User: How can a nanobody grip a largely helical surface where greasy side chains lie among charged and polar ones? The target is a bacterial type II toxin-antitoxin system RelE/ParE family toxin.

Target sequence: MPNKLVIAPEAAVDLADAFDWYEERRPGLGEEFLSCVDASLQQICRIPEMYPTVLHDYRRGLVRRFPYAVFYEYTVSTIVVYAIFHTSMNPQKWRDRMP

Starting nanobody: QVQLQESGGGLVQAGGSLRLSCAASGRGHIILESGWYRQAPGKERELVATIAASGVTNYADSVRGRFTIARDNAKNTVYLQMNSLNPEDTAVYYCNANTFSVRSPGEYDYWGQGTQVTVSS

Co-folded model of the target and the binder:
């Protein structure tokens, strides 16, 4: 069965905020960031269990070149991304996102 | 805001091969799934092949074993390799992409303008 990828509304906002922040630094840098996020999401879709769980079924993947992590859950052929946070962010913040 | 451009169509003899390309352009989008559809004169548009972000592929029964869909992430391009072509494959081939937009968060479908494939007997 193919793995379905879902980006939760709060993670969509995270991605938009990070994209805008990088674009303000240098035009085109947000596109580089998004490309790296896309590559990470594709890899996670290919091998959903490549990253260990950090709590129950929730996992933390890394974005290449940028200090961001992708927080996701993998159950029954579905991958749900619920946060995309800077790696220095307080862990409690992503825990608060967990359903 | 995503633009899809097909290429690689043309005239080919039965038994021949063609490779179609679909290049995606646009800012602030992630491609979640890509596909190829076709429409022959007087017929409805039909699914040919899809490829998910995971790399999993799906094919219509009429093309399975003859056509191959593949994605090149570095070039943001999806290919359809068509082998053992027969006249029934004659159609306009359309590229499709389901995308996630960053600026107006959500999923959106985009279509190319199509490329003609004609297989002569």
């Amino acid at each position: 069965m193919p793995n379905k990828l879902v980006i939760a509304p709060e993670a969509a906002v995270d991605l938009a905020d990070a994209f805008d922040w990088y674009e303000e630094r240098r035009p085109g840098l947000g596109e580089e960031f998004l490309s790296c996020v896309d590559a990470s999401l594709q890899q996670i879709c290919r091998i959903p269990e490549m990253y260990p769980t950090v709590l129950h079924d929730y996992r933390r993947g890394l974005v290449r070149r940028f200090p961001y992590a992708v927080f996701y859950e993998y159950t029954v052929s579905t991958i749900v991304v619920y946060a995309i946070f800077h790696t220095s962010m307080n862990p409690q913040k992503w825990r608060d996102r967990m359903p | 805001q995503v633009q899809l451009q097909e290429s690689g169509g043309g005239l080919v003899q039965a038994g021949g091969s063609l490779r179609l390309s679909c290049a995606a352009s646009g800012r602030g989008h992630i491609i979640l799934e890509s596909g190829w559809y076709r429409q022959a004169p007087g017929k409805e548009r039909e699914l040919v092949a899809t490829i998910a972000a995971s790399g999993v592929t799906n094919y219509a029964d009429s093309v399975r074993g003859r056509f191959t869909i593949a994605r090149d992430n570095a070039k943001n391009t999806v290919y359809l390799q068509m082998n053992s072509l027969n006249p029934e494959d004659t159609a306009v081939y359309y590229c499709n992409a389901n995308t996630f937009s960053v600026r107006s968060p959500g999923e959106y479908d985009y279509w190319g303008q199509g490329t003609q494939v004609t297989v002569s007997s």

Advisor: It has to cover nonpolar patches without stranding a charge away from water or a partner. All structures and binding outcomes here are computed, not measured. Numbering runs sequentially along each chain, with no antibody scheme.

At the start, the binder's CDR1 lies against target E31, L34 and D38, and CDR2 against P2 and C45. CDR3 covers target I7, A12, L15, A16, F19 and L34 and pairs with D20. Each mutant is compared with the incumbent, the best design so far.

User: What does L32H do in the binder's CDR1?

Advisor: It makes a far poorer predicted binder. L32 only grazes target L5, yet with histidine there is no reliable model of the complex. So light a contact hardly explains the loss; leucine may support the loop's shape.

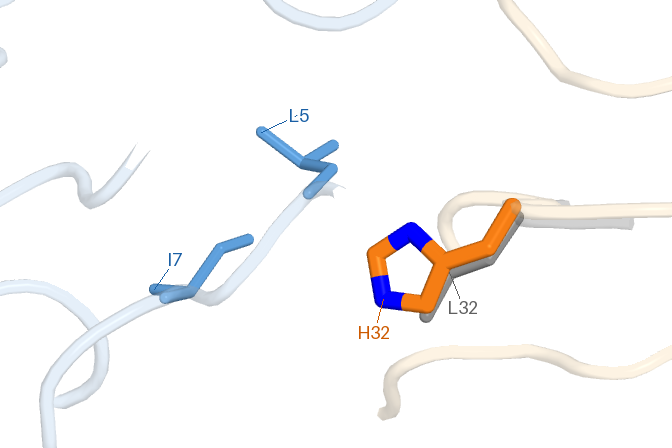
L32H near target L5 and I7, with the old side chain gray, the new one orange and target residues blue. The close-ups each come from a single predicted structure, whose polar contacts are dashed; the text counts only contacts that most of the models share.

User: And A53I, in CDR2?

Advisor: The predicted effect is strongly positive. Alanine scarcely reaches target Q42 and C45, whereas isoleucine packs against both, probably filling spare room along that helix. This mutant becomes the incumbent.

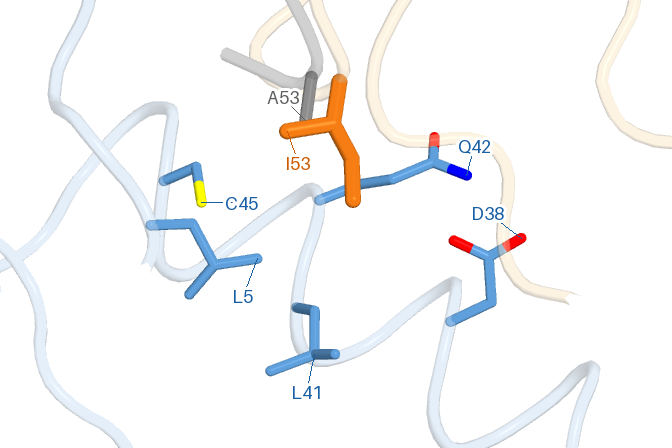
A53I with target L5, D38, L41, Q42 and C45.

User: What about V102W in CDR3?

Advisor: This is a much poorer predicted binder. Valine nestles against target L15, F19 and L34, while the tryptophan mutant has no convincing placement. The indole is presumably too bulky for that nonpolar patch.

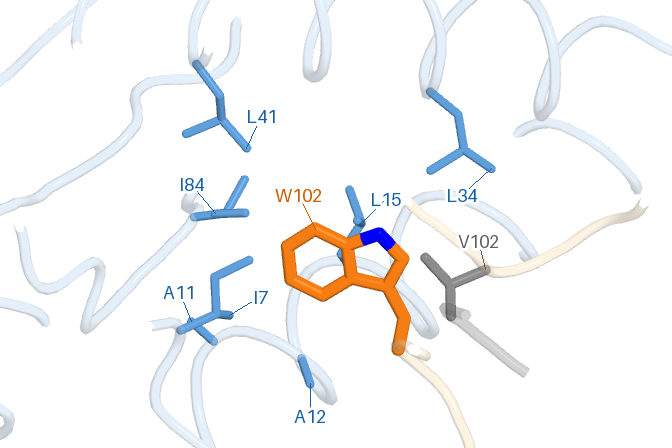
V102W amid target residues including I7, L15, L34 and L41.

User: Next door, how does R103K fare?

Advisor: The predicted effect is neutral. Lysine keeps arginine's packing on target F19 but loses the salt bridge to D20, suggesting that this charge pair contributes little. The incumbent keeps arginine.

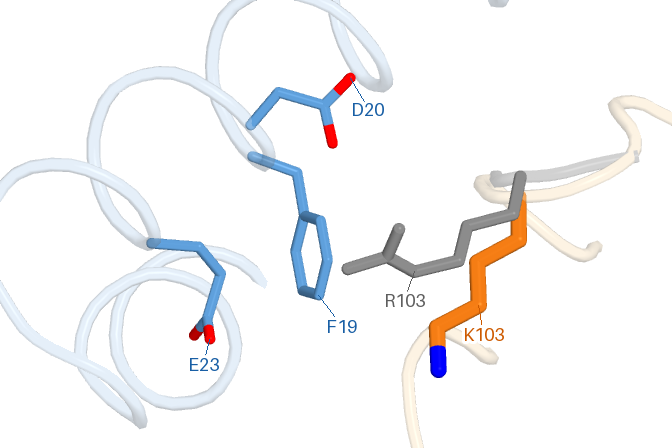
R103K beside target F19, D20 and E23.

User: What happens with V102T?

Advisor: The predicted effect is strongly negative. Valine's packing on target L15, F19 and L34 gives way to an uncertain binding mode. Threonine has nearly the same shape but trades a methyl for a hydroxyl, which is probably costly to bury among hydrocarbons.

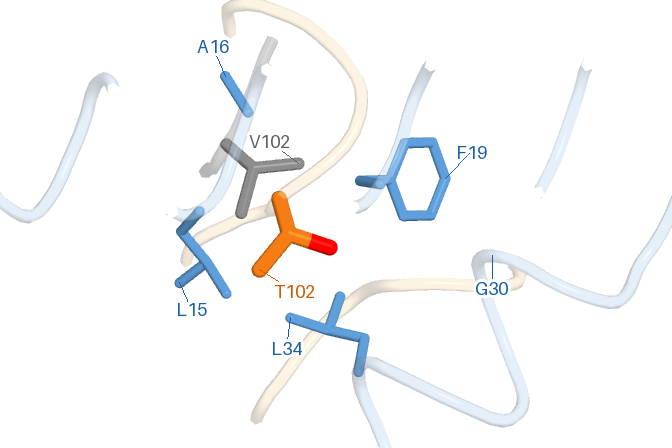
V102T laid onto the earlier design's pose, with target L15, A16, F19 and L34.

User: And F100Y, also in CDR3?

Advisor: It gives a better predicted binder and is carried forward. Phenylalanine packs on target I7 and A12, tyrosine only on I7. Elsewhere, binder framework residue R71 gains a hydrogen bond to target Q42, and binder V102 packs on A16. The benefit may come from a small resettling of the interface, since the hydroxyl shows no bond of its own to the target.

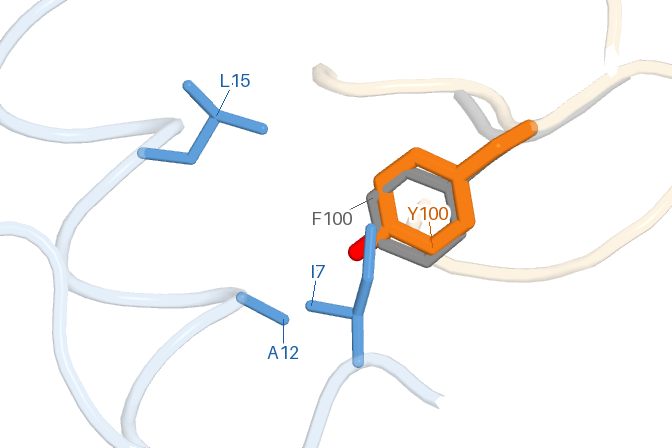
F100Y next to target I7, A12 and L15.

User: What does S54Y do in CDR2?

Advisor: The mutant is a far poorer predicted binder. Serine sits against target C45, and with tyrosine the nanobody finds no dependable pose. There may be too little room for a ring.

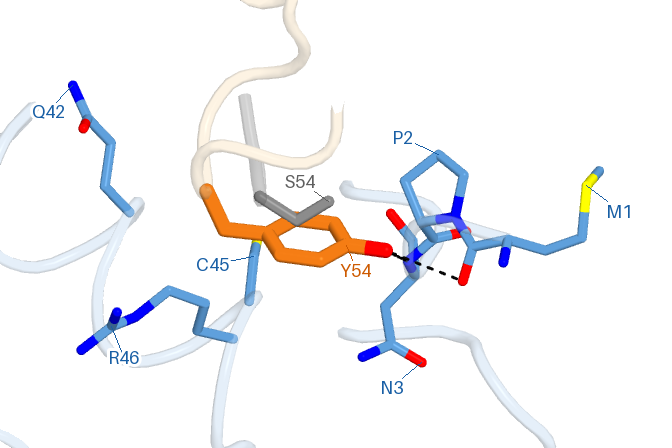
S54Y with target residues including P2, Q42, C45 and R46.

User: How about G106S in CDR3?

Advisor: Its predicted effect is sharply negative. Neither residue touches the target consistently, so contacts do not explain this. Glycine may allow a backbone turn that serine disfavors.

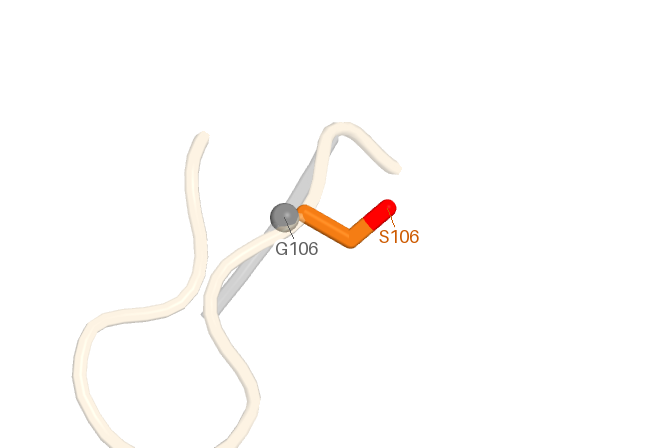
G106S, with no target residue close enough to be drawn.

User: Back in CDR1, what about L32V?

Advisor: This too is a much poorer predicted binder. Leucine's faint touch on target L5 disappears, and valine makes no steady contact. With histidine also unfavorable, leucine's particular shape seems to matter, perhaps within the nanobody itself.

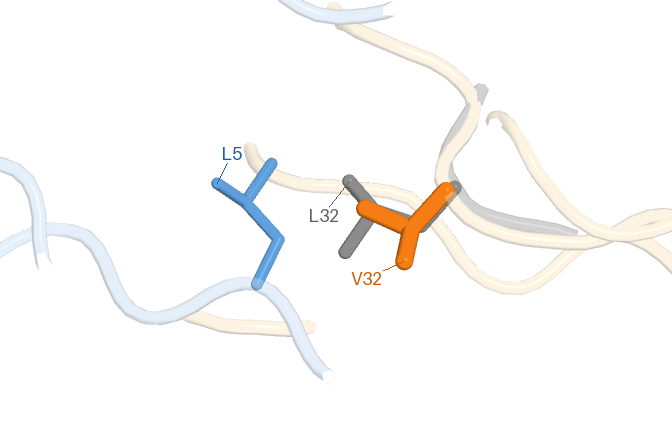
L32V near target L5.

User: And V102A?

Advisor: The predicted effect is heavily negative. Valine in the incumbent meets target L15, A16, F19 and L34, but alanine reaches only L15. Removing two methyls probably leaves the patch underfilled.

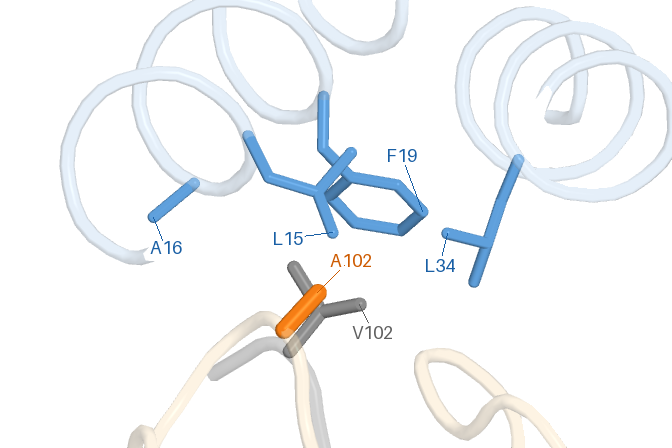
V102A facing target L15, A16, F19 and L34.

User: What of V102Y?

Advisor: Tyrosine makes a far poorer predicted binder. No trustworthy arrangement replaces valine's fit against target L15, A16, F19 and L34. As with tryptophan, the ring likely exceeds the available space.

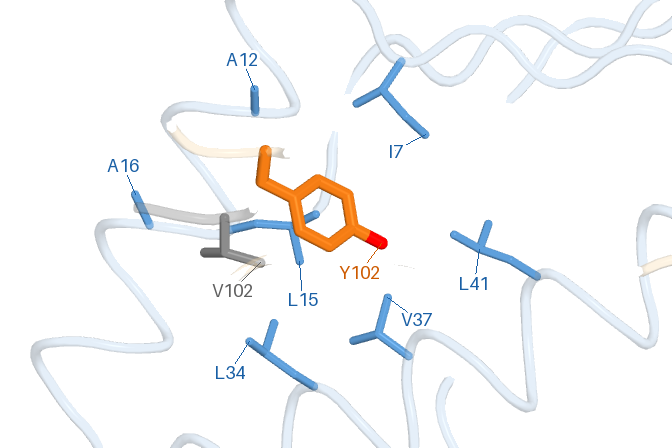
V102Y among target residues including L15, A16, L34 and V37.

User: How does I30H fare in CDR1?

Advisor: The predicted effect is markedly negative. Isoleucine packs on target L34 and D38, whereas the histidine mutant cannot be placed with confidence. A flat, polar ring is probably ill suited to covering that leucine.

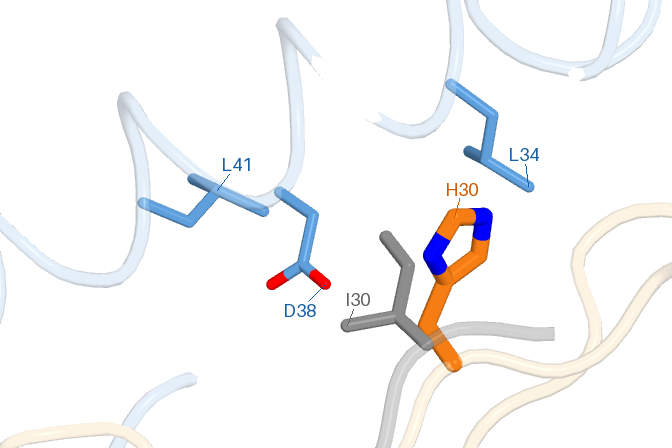
I30H laid onto the earlier design's pose, with target L34, D38 and L41.

User: What does Y100L do?

Advisor: It is about as good a predicted binder as the incumbent. Leucine keeps tyrosine's contact with target I7 and adds L15. Binder I30, I53 and P105 also gain packing on target V37, L41 and V13, respectively. However, binder R71 loses its hydrogen bond to Q42, and R103 loses both F19 and its salt bridge to D20. These shifts appear to cancel, and tyrosine stays.

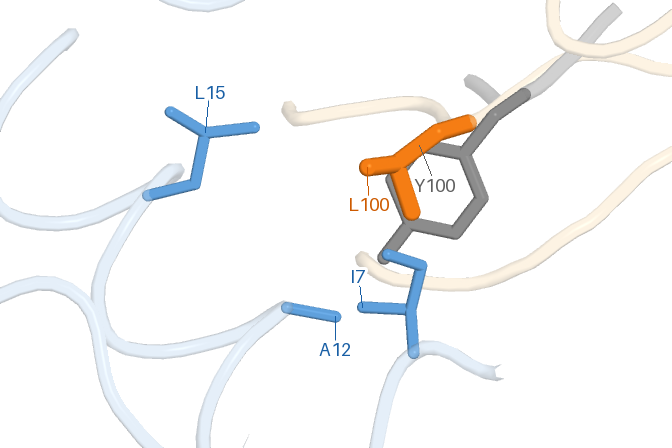
Y100L next to target I7, A12 and L15.

User: And I30Q?

Advisor: A much poorer predicted binder results. Isoleucine's packing on target L34 and D38 again yields to an unresolved pose. Glutamine could in principle hydrogen-bond to aspartate, but this result and the histidine one suggest that nonpolar packing matters more here.

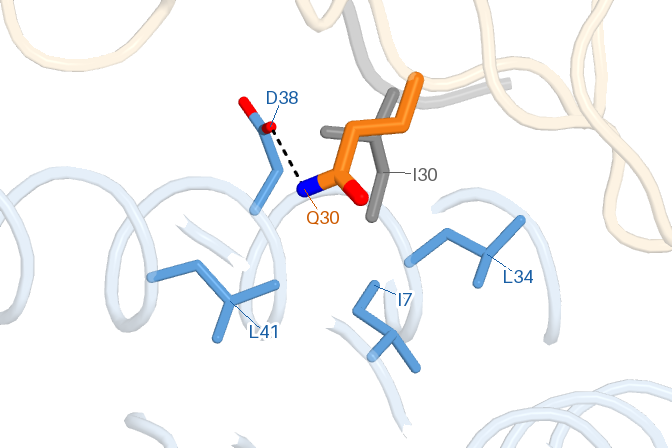
I30Q with target I7, L34, D38 and L41.

User: What about R27Y in CDR1?

Advisor: The predicted effect is negligible. In the incumbent, arginine forms salt bridges with target E23 and E31 and packs on E31. Tyrosine packs on both glutamates and F19, and hydrogen-bonds to E23. The positive charge seems dispensable, though the substitution is not kept.

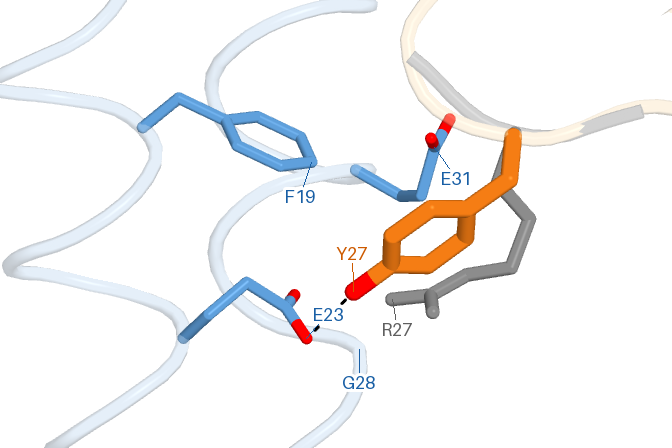
R27Y beside target F19, E23, G28 and E31.

User: And R27P?

Advisor: Again the predicted effect is neutral, so arginine remains. Proline gives up the salt bridges and merely brushes target E31. That suggests tyrosine's new contacts were not needed as compensation: this side chain may simply add little, perhaps because water competes for the glutamates.

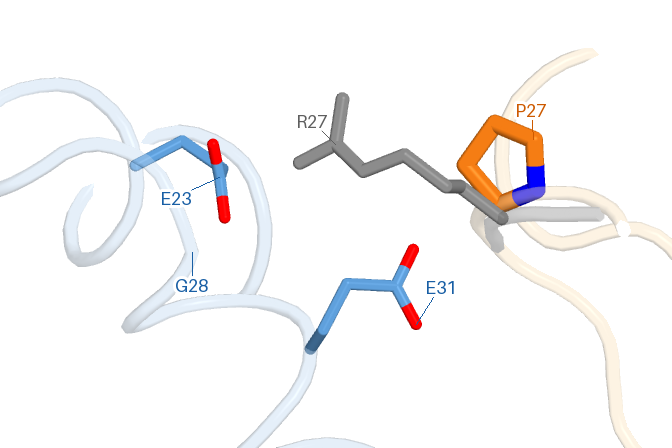
R27P beside target E23, G28 and E31.

User: What happens with V102I?

Advisor: It is a far poorer predicted binder. Isoleucine still packs on target L15, F19 and L34 but loses A16, and binder I30 loses its packing on D38. Even one extra carbon may shift the nanobody's seating, pointing to a very exact fit for valine.

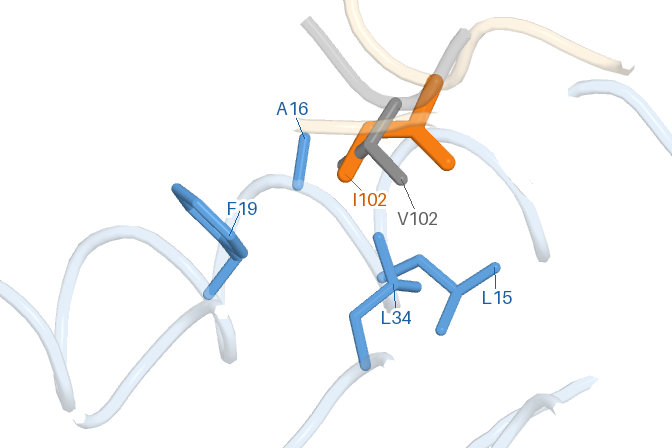
V102I facing target L15, A16, F19 and L34.

User: How does H29F fare in CDR1?

Advisor: The predicted effect is positive, and the mutant becomes the incumbent. Both side chains only skim target L34, so the contacts leave the gain unexplained. Phenylalanine might steady the loop or better suit its nonpolar surroundings.

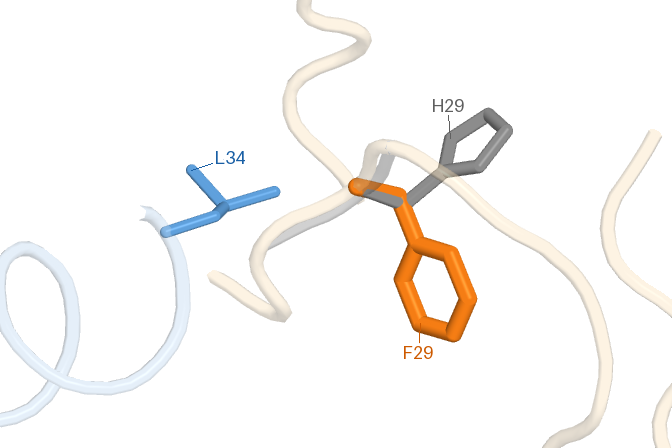
H29F near target L34.

User: Which design is best overall?

Advisor: The one carrying H29F, A53I and F100Y. It is a far better predicted binder than the start, with a confidently modelled interface.

Its sequence: QVQLQESGGGLVQAGGSLRLSCAASGRGFIILESGWYRQAPGKERELVATIAISGVTNYADSVRGRFTIARDNAKNTVYLQMNSLNPEDTAVYYCNANTYSVRSPGEYDYWGQGTQVTVSS

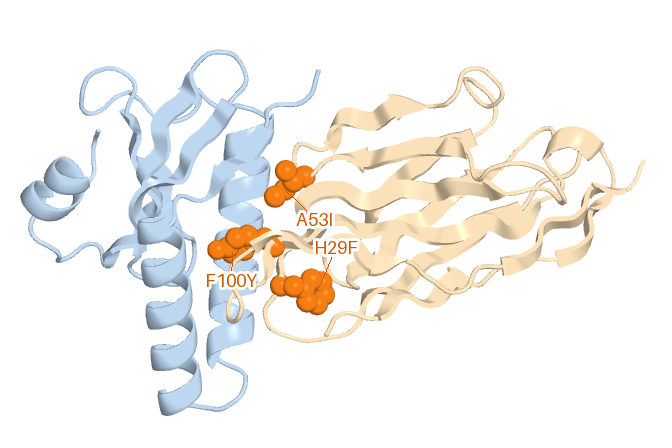
The whole final complex, target pale blue and binder pale orange, with side chains that differ from the start as orange spheres.

User: So what does this target want from a binder?

Advisor: The predictions favor closely fitted nonpolar side chains. On the binder, that means valine at 102 against target L15, A16, F19 and L34, isoleucine at 30 against L34 and D38, and isoleucine at 53 against Q42 and C45. Tyrosine or leucine serves at 100, over target I7, and phenylalanine is preferred to histidine at 29. Binder L32 and G106 are best retained despite little or no direct contact.

Polar contacts complete the modelled interface: the backbone of binder G28 bonds to target E31, and binder R71 and N73 bond to Q42. The salt bridges from binder positions 27 and 103 look optional. The predictions argue against polar replacements at 30, a large ring in place of S54, and anything larger, smaller or more polar than valine at 102.